Biochemist: The target is a VapC family toxin from a type II toxin-antitoxin system of Actinomycetes: MVSFNGPVVYDAGALLAAERGDDRMRALHRRFLLHGISPDVPSPVLTQAWRDGSRQVGLTRLLKGCAVLPTDEEVAKHAGVLLRMSRTCDAVDAIVVATAMKYAATVVTSDPKDLQQISDAAAFHLGLVEV

The starting design is a 94-residue minibinder: DALTLWNRAIADFENTGDFEAFKRRLRGQGFNVSDLTEEGVVREARRDRAAQLELADRYNALFAAEDYDGYEALVEEARARQDAERRRLEARRR

A model of the two together, with the target as the first chain:
């Protein structure tokens, strides 16, 4: 049982899992909503998943319970520093990590290894939930 | 890496609430779990989360102030703490 009730960030893997009806992802999302948590979705993450909203009913339904966050200059710069320190190049993953650090959030992801590589460069133990 | 293995086991335990599975997983990875209690592990996990929240606040403040030298110094401090924790956990693995 997840005992954590703090802020949550979704990456693209989490959005795609919800869209395809993954049971673990749907259960986590419902639990967050029941505890009054509106998961945050960085706007570049939405770009990775959104193609045709009229055909993406599962994603559209998920997003009604989420808050889509713009990426401001501070987060964008921090993400750039994280890319330099981790020697990686996935700007959206770095934005997810920087956002999670800014809000002290746990990230729901389908690929925790990539995000952990970035957060490890800052010696920061990022809370990760794999779906 | 003992720290990675431990942190993954903690995350799984926080998600499932299954302390016996937590111990079985760690024992299978070579950890001595005989002295672990559920209440002790929960308390340690909460303390570690609070420390990560404080660290995040420190990183955020330094970055917002554009104190990049301070940011890098904090990274080195945090890394030293992780290295010490890694050594402690390796001692638990025989």
């Amino acid at each position: 049982m997840v005992s954590f009730n703090g802020p949550v960030v979704y990456d693209a893997g989490a959005l795609l899992a919800a869209e395809r009806g993954d049971d673990r992802m749907r259960a986590l999302h419902r639990r967050f909503l029941l505890h009054g948590i509106s998961p945050d979705v960085p706007s570049p993450v939405l770009t990775q998943a959104w193609r045709d909203g009229s055909r993406q009913v599962g994603l559209t339904r998920l997003l009604k319970g989420c808050a889509v966050l713009p990426t401001d200059e501070e987060v964008a710069k921090h993400a750039g520093v994280l890319l330099r320190m981790s020697r990686t190049c996935d700007a959206v993953d770095a934005i997810v990590v920087a956002t999670a650090m800014k809000y002290a959030a746990t990230v729901v992801t389908s690929d925790p290894k990539d995000l952990q590589q970035i957060s490890d460069a800052a010696a920061f133990h990022l809370g990760l939930v794999e779906v | 890496d003992a720290l990675t293995l431990w942190n993954r086991a903690i995350a799984d335990f926080e998600n499932t609430g299954d302390f016996e599975a937590f111990k079985r997983r760690l024992r299978g990875q070579g950890f001595n779990v005989s002295d672990l209690t559920e209440e002790g592990v929960v308390r340690e996990a909460r303390r570690d989360r609070a420390a990560q929240l404080e660290l995040a606040d420190r990183y955020n403040a330094l970055f917002a102030a554009e104190d990049y030298d301070g940011y890098e110094a904090l990274v080195e401090e945090a890394r030293a703490r992780q290295d010490a924790e890694r050594r402690r956990l390796e001692a638990r693995r025989r």

Where do they meet?

Structural biologist: Binder helices 3 and 4 cover the target's helical surface around His78 and Met101 and its Ala123–His125 loop, while helix 1 reaches target Arg31. All structures and outcomes here are computed, not measured. Each variant is built on the best design so far, the template.

Biochemist: Is this binder improved by Gln52Asn/Phe63Asp?

Structural biologist: It appears not; predicted binding hardly changes. Asn52 keeps the hydrogen bond to the target's His125 backbone. Asp63 gives up aromatic contacts and sits near like-charged target Glu74, but a new salt bridge from binder Glu66 to target Lys77 may compensate. The template changes only when a variant beats it.

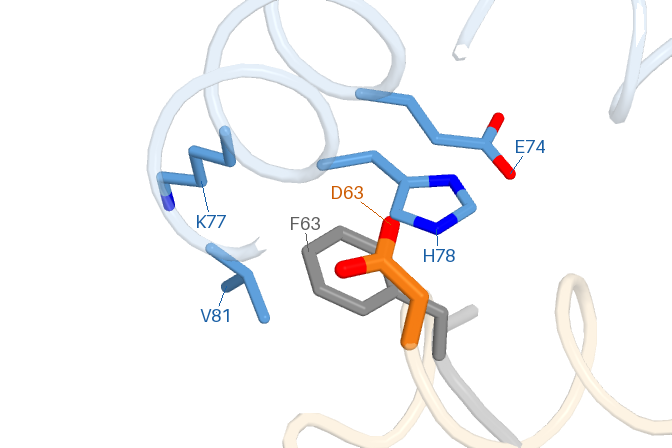
Phe63Asp, with the old side chain gray, the new one orange, and target Glu74, Lys77, His78 and Val81 blue. In every panel, a dashed line is a polar contact in that particular model; the text follows the consensus of the predictions, so the two can differ.

Biochemist: Will the target be bound less tightly after Arg49Leu/Phe63Tyr/Tyr71Phe?

Structural biologist: Yes, far less tightly, by prediction. Phe71 lacks the hydroxyl that bonds to target His78, but the binder cannot be placed reliably, so the cause is uncertain.

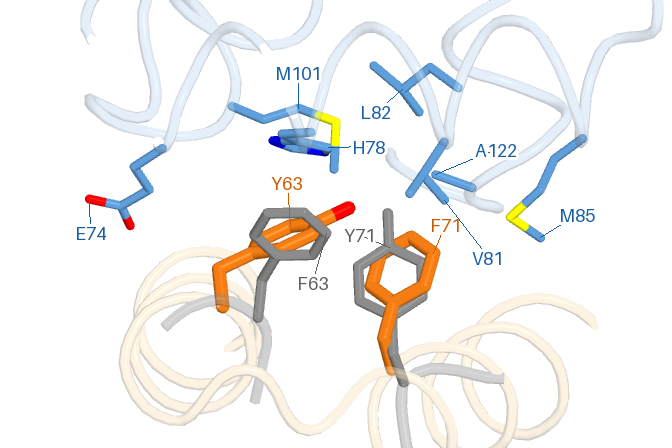
Phe63Tyr/Tyr71Phe near target His78, Val81 and Met85.

Biochemist: What's the binding verdict on Asn60Tyr/Ala64Gly?

Structural biologist: Indifferent: no real change is predicted. Tyr60 trades hydrogen bonds to the target's Met101 and Lys102 backbone for contact with Glu74 and Lys102, apparently an even exchange. Binder position 64 stays peripheral.

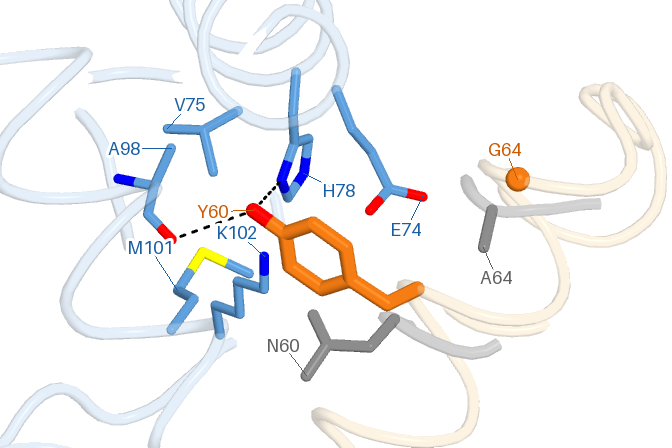
Asn60Tyr/Ala64Gly beside target Glu74, Met101 and Lys102.

Biochemist: Would Arg49Phe/Ala56Phe/Tyr59Leu count as affinity-maturing?

Structural biologist: No, it sharply erodes predicted affinity, and no trustworthy complex emerges. Phe56 may crowd target Phe124, and Leu59 cannot supply tyrosine's hydrogen bond to the target's Ala122 backbone.

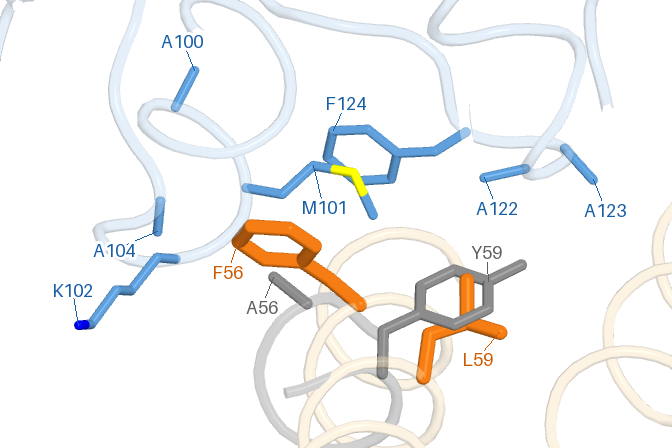
Ala56Phe/Tyr59Leu with target Met101, Ala122 and Phe124.

Biochemist: Characterise the effect of Asn60Leu/Phe63Leu on binding.

Structural biologist: Favorable: modelled binding improves greatly. Leu60 exchanges its predecessor's hydrogen bonds for packing against target Glu74, His78 and Lys102, while Leu63 retains contact with His78 and Val81. Binder helix 1 also gains contacts with target Phe4, Gly127 and Leu128. The leucines probably suit the nonpolar parts of this surface, though neither earns sole credit. This becomes the template.

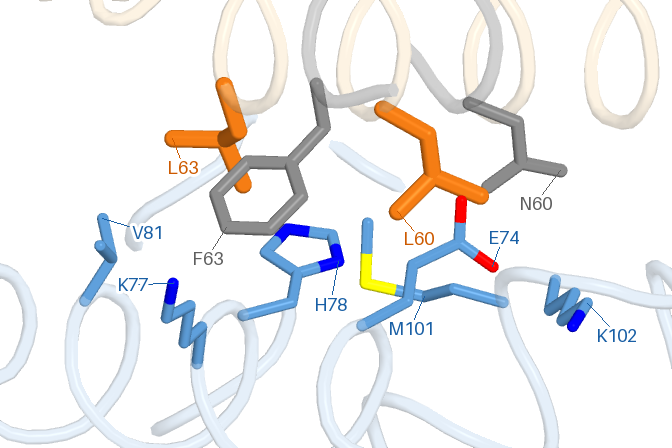
Asn60Leu/Phe63Leu among target Glu74, His78, Val81 and Lys102.

Biochemist: Does the binder bind better with Gln52Trp/Gln82Lys?

Structural biologist: No, it is predicted to bind worse. Trp52 still lies against target Phe124 and His125, and Lys82 gains a salt bridge to target Asp120, but both glutamines' hydrogen bonds to the loop backbone disappear, plausibly the greater cost.

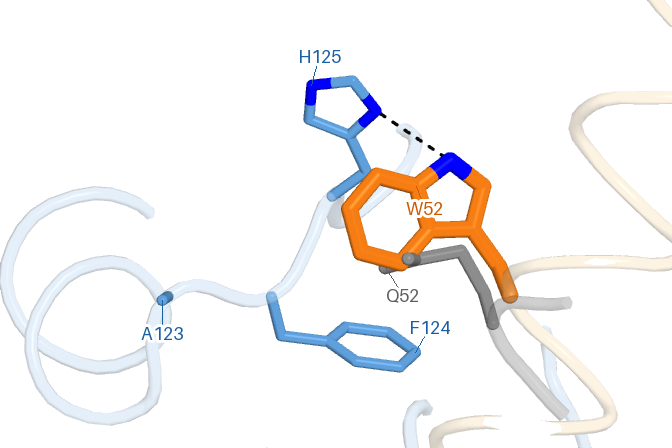
Gln52Trp beside target Ala123, Phe124 and His125.

Biochemist: Is the binder improved by Asp12Ser/Arg46Ala?

Structural biologist: It appears not; computed binding stays level. Asp12's salt bridge to target Arg24 goes, suggesting it is dispensable, and Arg46 only grazes target Val2 to begin with.

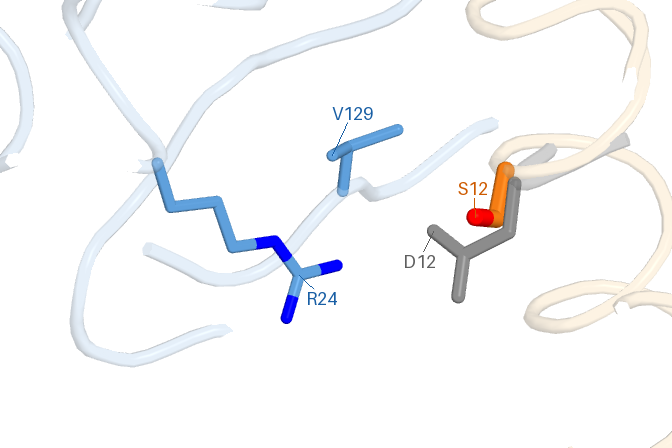
Asp12Ser near target Arg24 and Val129.

Biochemist: Will the target be held less tightly after Gly17Phe/Arg49Asn?

Structural biologist: Yes, much less tightly in the model. In this template Arg49 bonds to the target's Ala104 backbone, which the shorter asparagine seems unable to reach. Phe17 merely brushes target Met1, and binder helix 1 loses contacts with target Arg24, Gly127 and Leu128.

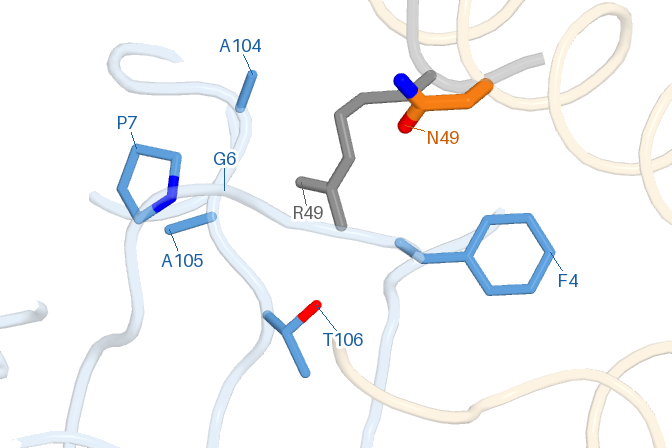
Arg49Asn with target Pro7, Ala104 and Ala105.

Biochemist: What's the verdict on Gly17Glu/Arg49Trp/Gln82Tyr?

Structural biologist: Unfavorable: weaker binding is expected. Trp49 and Tyr82 meet target Val2 and His125 but forfeit hydrogen bonds to its Ala104 and Ala123 backbone. Glu17 adds little contact. Aromatic bulk seems a poor substitute for those bonds.

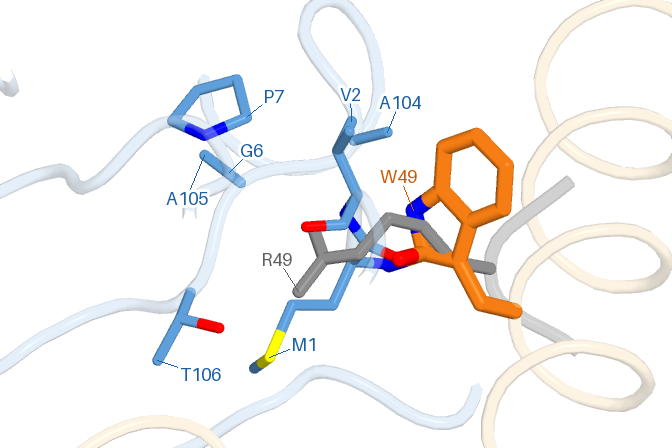
Arg49Trp near target Val2 and Ala104.

Biochemist: Would Leu53Lys/Leu60Asn/Tyr71Phe mature affinity?

Structural biologist: No, predicted affinity falls steeply. Lys53 loses contact with target Tyr103, Asn60 swaps leucine's packing for a bond to the target's Lys102 backbone, and Phe71 loses the bond to target His78. Withdrawing both positions 60 and 71 from that histidine may be especially costly.

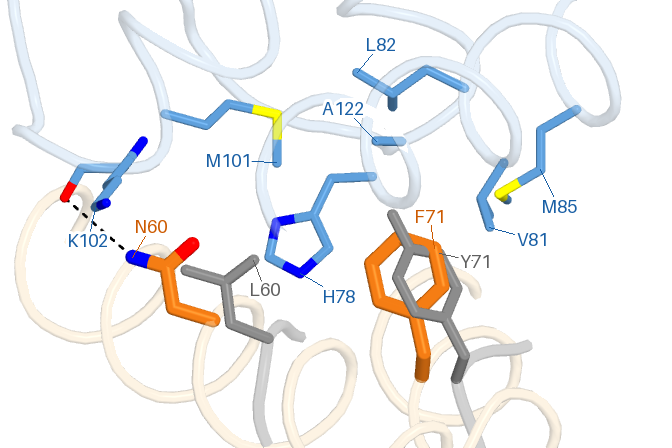
Leu60Asn/Tyr71Phe around target His78, Met85 and Lys102.

Biochemist: Characterise the effect of Ala45Met/Arg81Ala.

Structural biologist: Neutral: modelled binding is essentially unaltered. Met45 makes fuller contact with target Phe4, without evident benefit, and binder position 81 has no stable partner either way. Binder Arg49 shifts its backbone bond from target Ala104 to Tyr103.

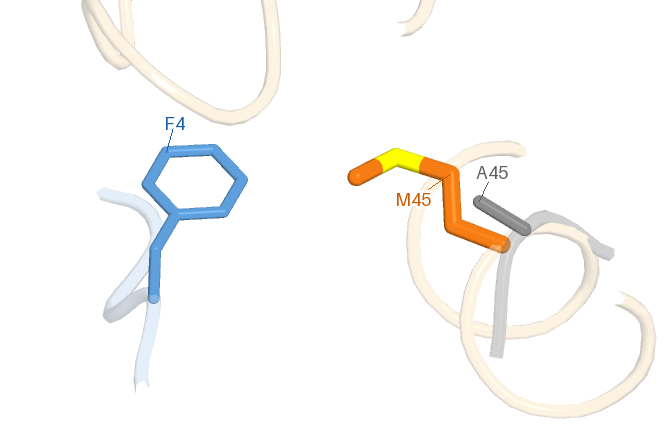
Ala45Met beside target Phe4.

Biochemist: Does it bind better with Asn7Leu/Arg8Tyr/Arg49Leu?

Structural biologist: No, the prediction is far worse. Leu7 and Tyr8 preserve contacts with target His125, Pro112, Gln116 and Leu128. Suspicion therefore falls on Leu49, which cannot bond to the target's Ala104 backbone, although binder Thr16 and Leu53 lose contacts too.

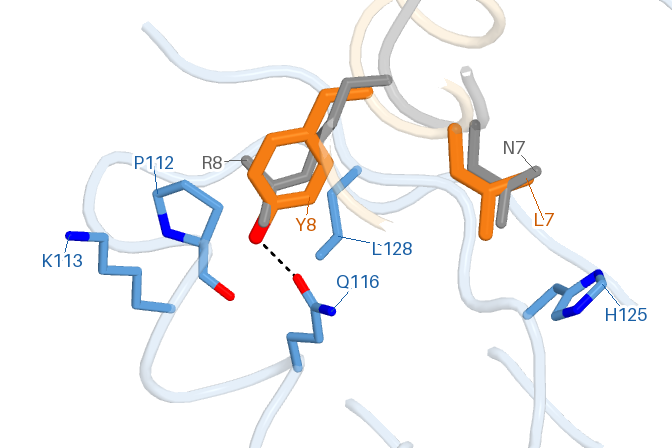
Asn7Leu/Arg8Tyr with target Pro112, Gln116, His125 and Leu128.

Biochemist: Is the binder improved by Arg79Tyr/Gln82Tyr?

Structural biologist: It appears not; predicted binding worsens. Tyr79 bonds to the target's Asp120 backbone and Tyr82 spreads along its Ala123–His125 loop. Losing Gln82's bond to target Ala123, and binder Leu53's contact with target Tyr103, may outweigh those gains.

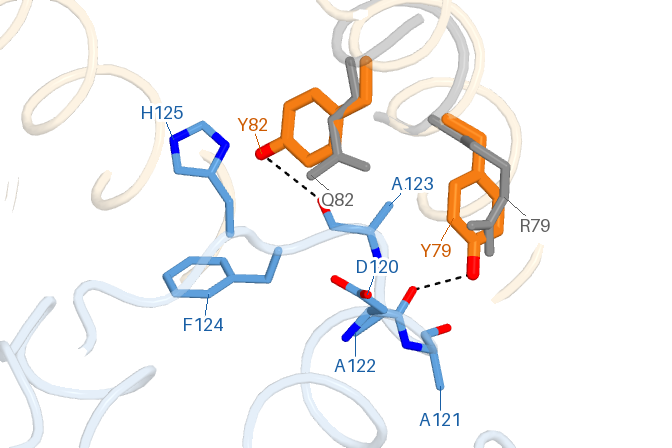
Arg79Tyr/Gln82Tyr along target Asp120 through His125.

Biochemist: Will the target be bound less tightly after Gln52Gly/Ala78Thr?

Structural biologist: Yes, a far looser hold is expected. Glycine removes the side chain that rests against target Phe124 and bonds to His125, and it may also destabilise binder helix 3. Thr78's closer contact with target Ala123 apparently cannot compensate.

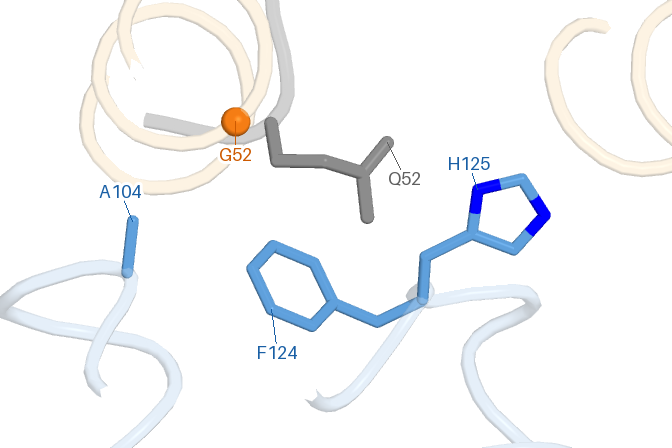
Gln52Gly near target Ala104, Phe124 and His125.

Biochemist: What's the binding verdict on Leu55Met/Ala56Asp?

Structural biologist: Unfavorable: much weaker predicted binding, with no dependable bound arrangement. Both original residues lie against target Phe124, so forcing a charged aspartate against that ring is a plausible cause.

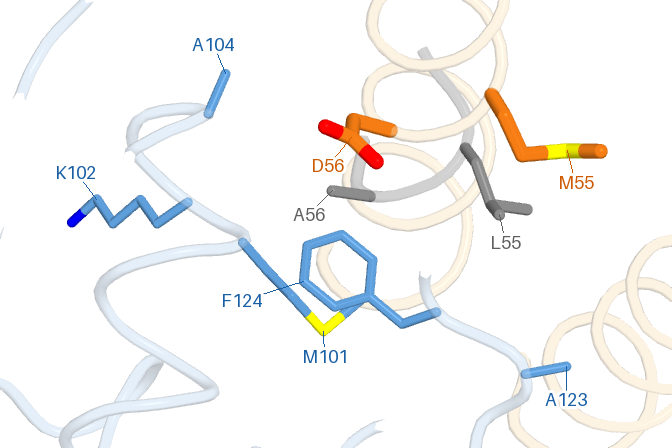
Leu55Met/Ala56Asp beside target Met101 and Phe124.

Biochemist: Would Gly17Tyr/Leu53Val/Leu55Glu be affinity-maturing?

Structural biologist: No, it erodes computed affinity. Tyr17 gains packing and hydrogen bonds around target Ser3 and Asn5. However, Val53 no longer reaches target Tyr103, and Glu55 largely abandons target Phe124, suggesting that central hydrophobic contacts matter more than additions at the rim.

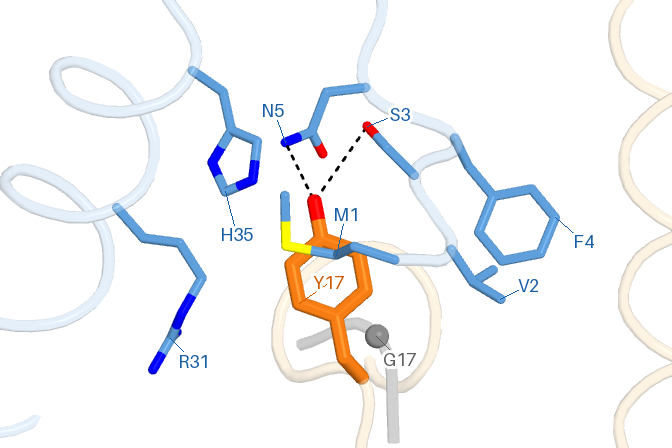
Gly17Tyr among target Val2, Ser3, Asn5, Arg31 and His35.

Biochemist: Characterise the effect of Arg46Val/Ala56Gly/Asp57Gln.

Structural biologist: Favorable: predicted binding improves. Where Asp57 has no stable partner, Gln57 bonds to the target's Lys102 backbone, and binder Arg79 regains a bond to the backbone of target Ala121. Gly56 eases away from target Phe124, and Val46 makes no lasting contact. The added bonds may explain the gain, though no edit is isolated. All three join the template.

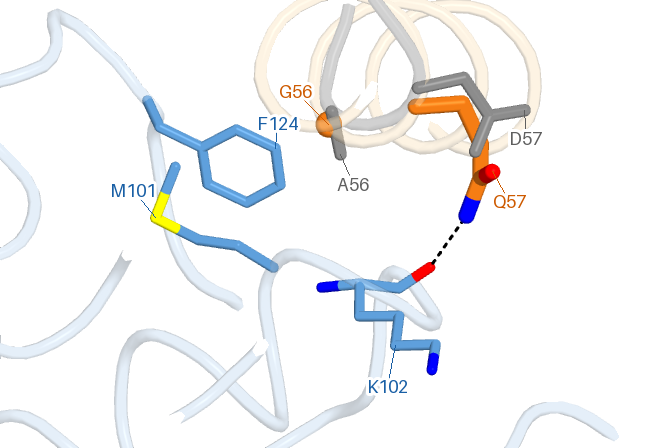
Ala56Gly/Asp57Gln with target Met101, Lys102 and Phe124.

Biochemist: Which design is best overall?

Structural biologist: The one carrying Arg46Val/Ala56Gly/Asp57Gln/Asn60Leu/Phe63Leu, which ranks far above the start and has a confidently predicted interface: DALTLWNRAIADFENTGDFEAFKRRLRGQGFNVSDLTEEGVVREAVRDRAAQLELGQRYLALLAAEDYDGYEALVEEARARQDAERRRLEARRR

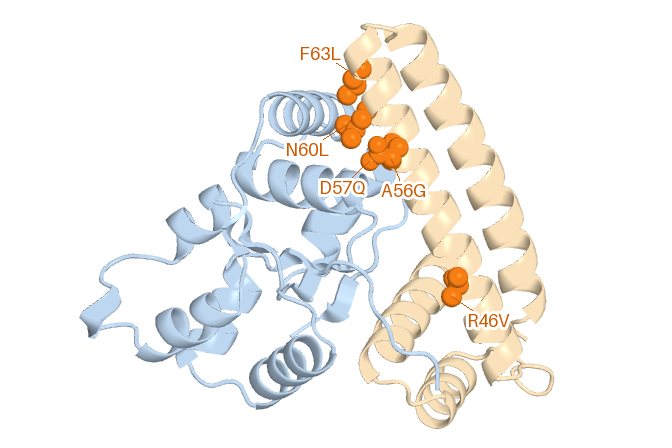
The final complex, with the target pale blue, the binder pale orange, and side chains differing from the start as orange spheres.

Biochemist: So what does this target want from a binder?

Structural biologist: The predictions favor nonpolar packing combined with hydrogen bonds to the target's backbone, although grouped edits leave each position's share uncertain. For packing, they favor binder leucines at 53 and 55, against target Tyr103 and Phe124, and at 60 and 63, around target His78, with binder Tyr71 bonding to that histidine. For backbone bonds, they favor side chains with reach and a polar tip: binder Arg49, Gln52, Gln57, Tyr59, Arg79 and Gln82, with asparagine apparently tolerated at 52.

They also favor keeping binder position 56 tiny. They disfavor charge against target Phe124, removing binder Tyr71's hydroxyl, and trading the backbone bonds made by positions 49, 52 and 82 for hydrophobic bulk.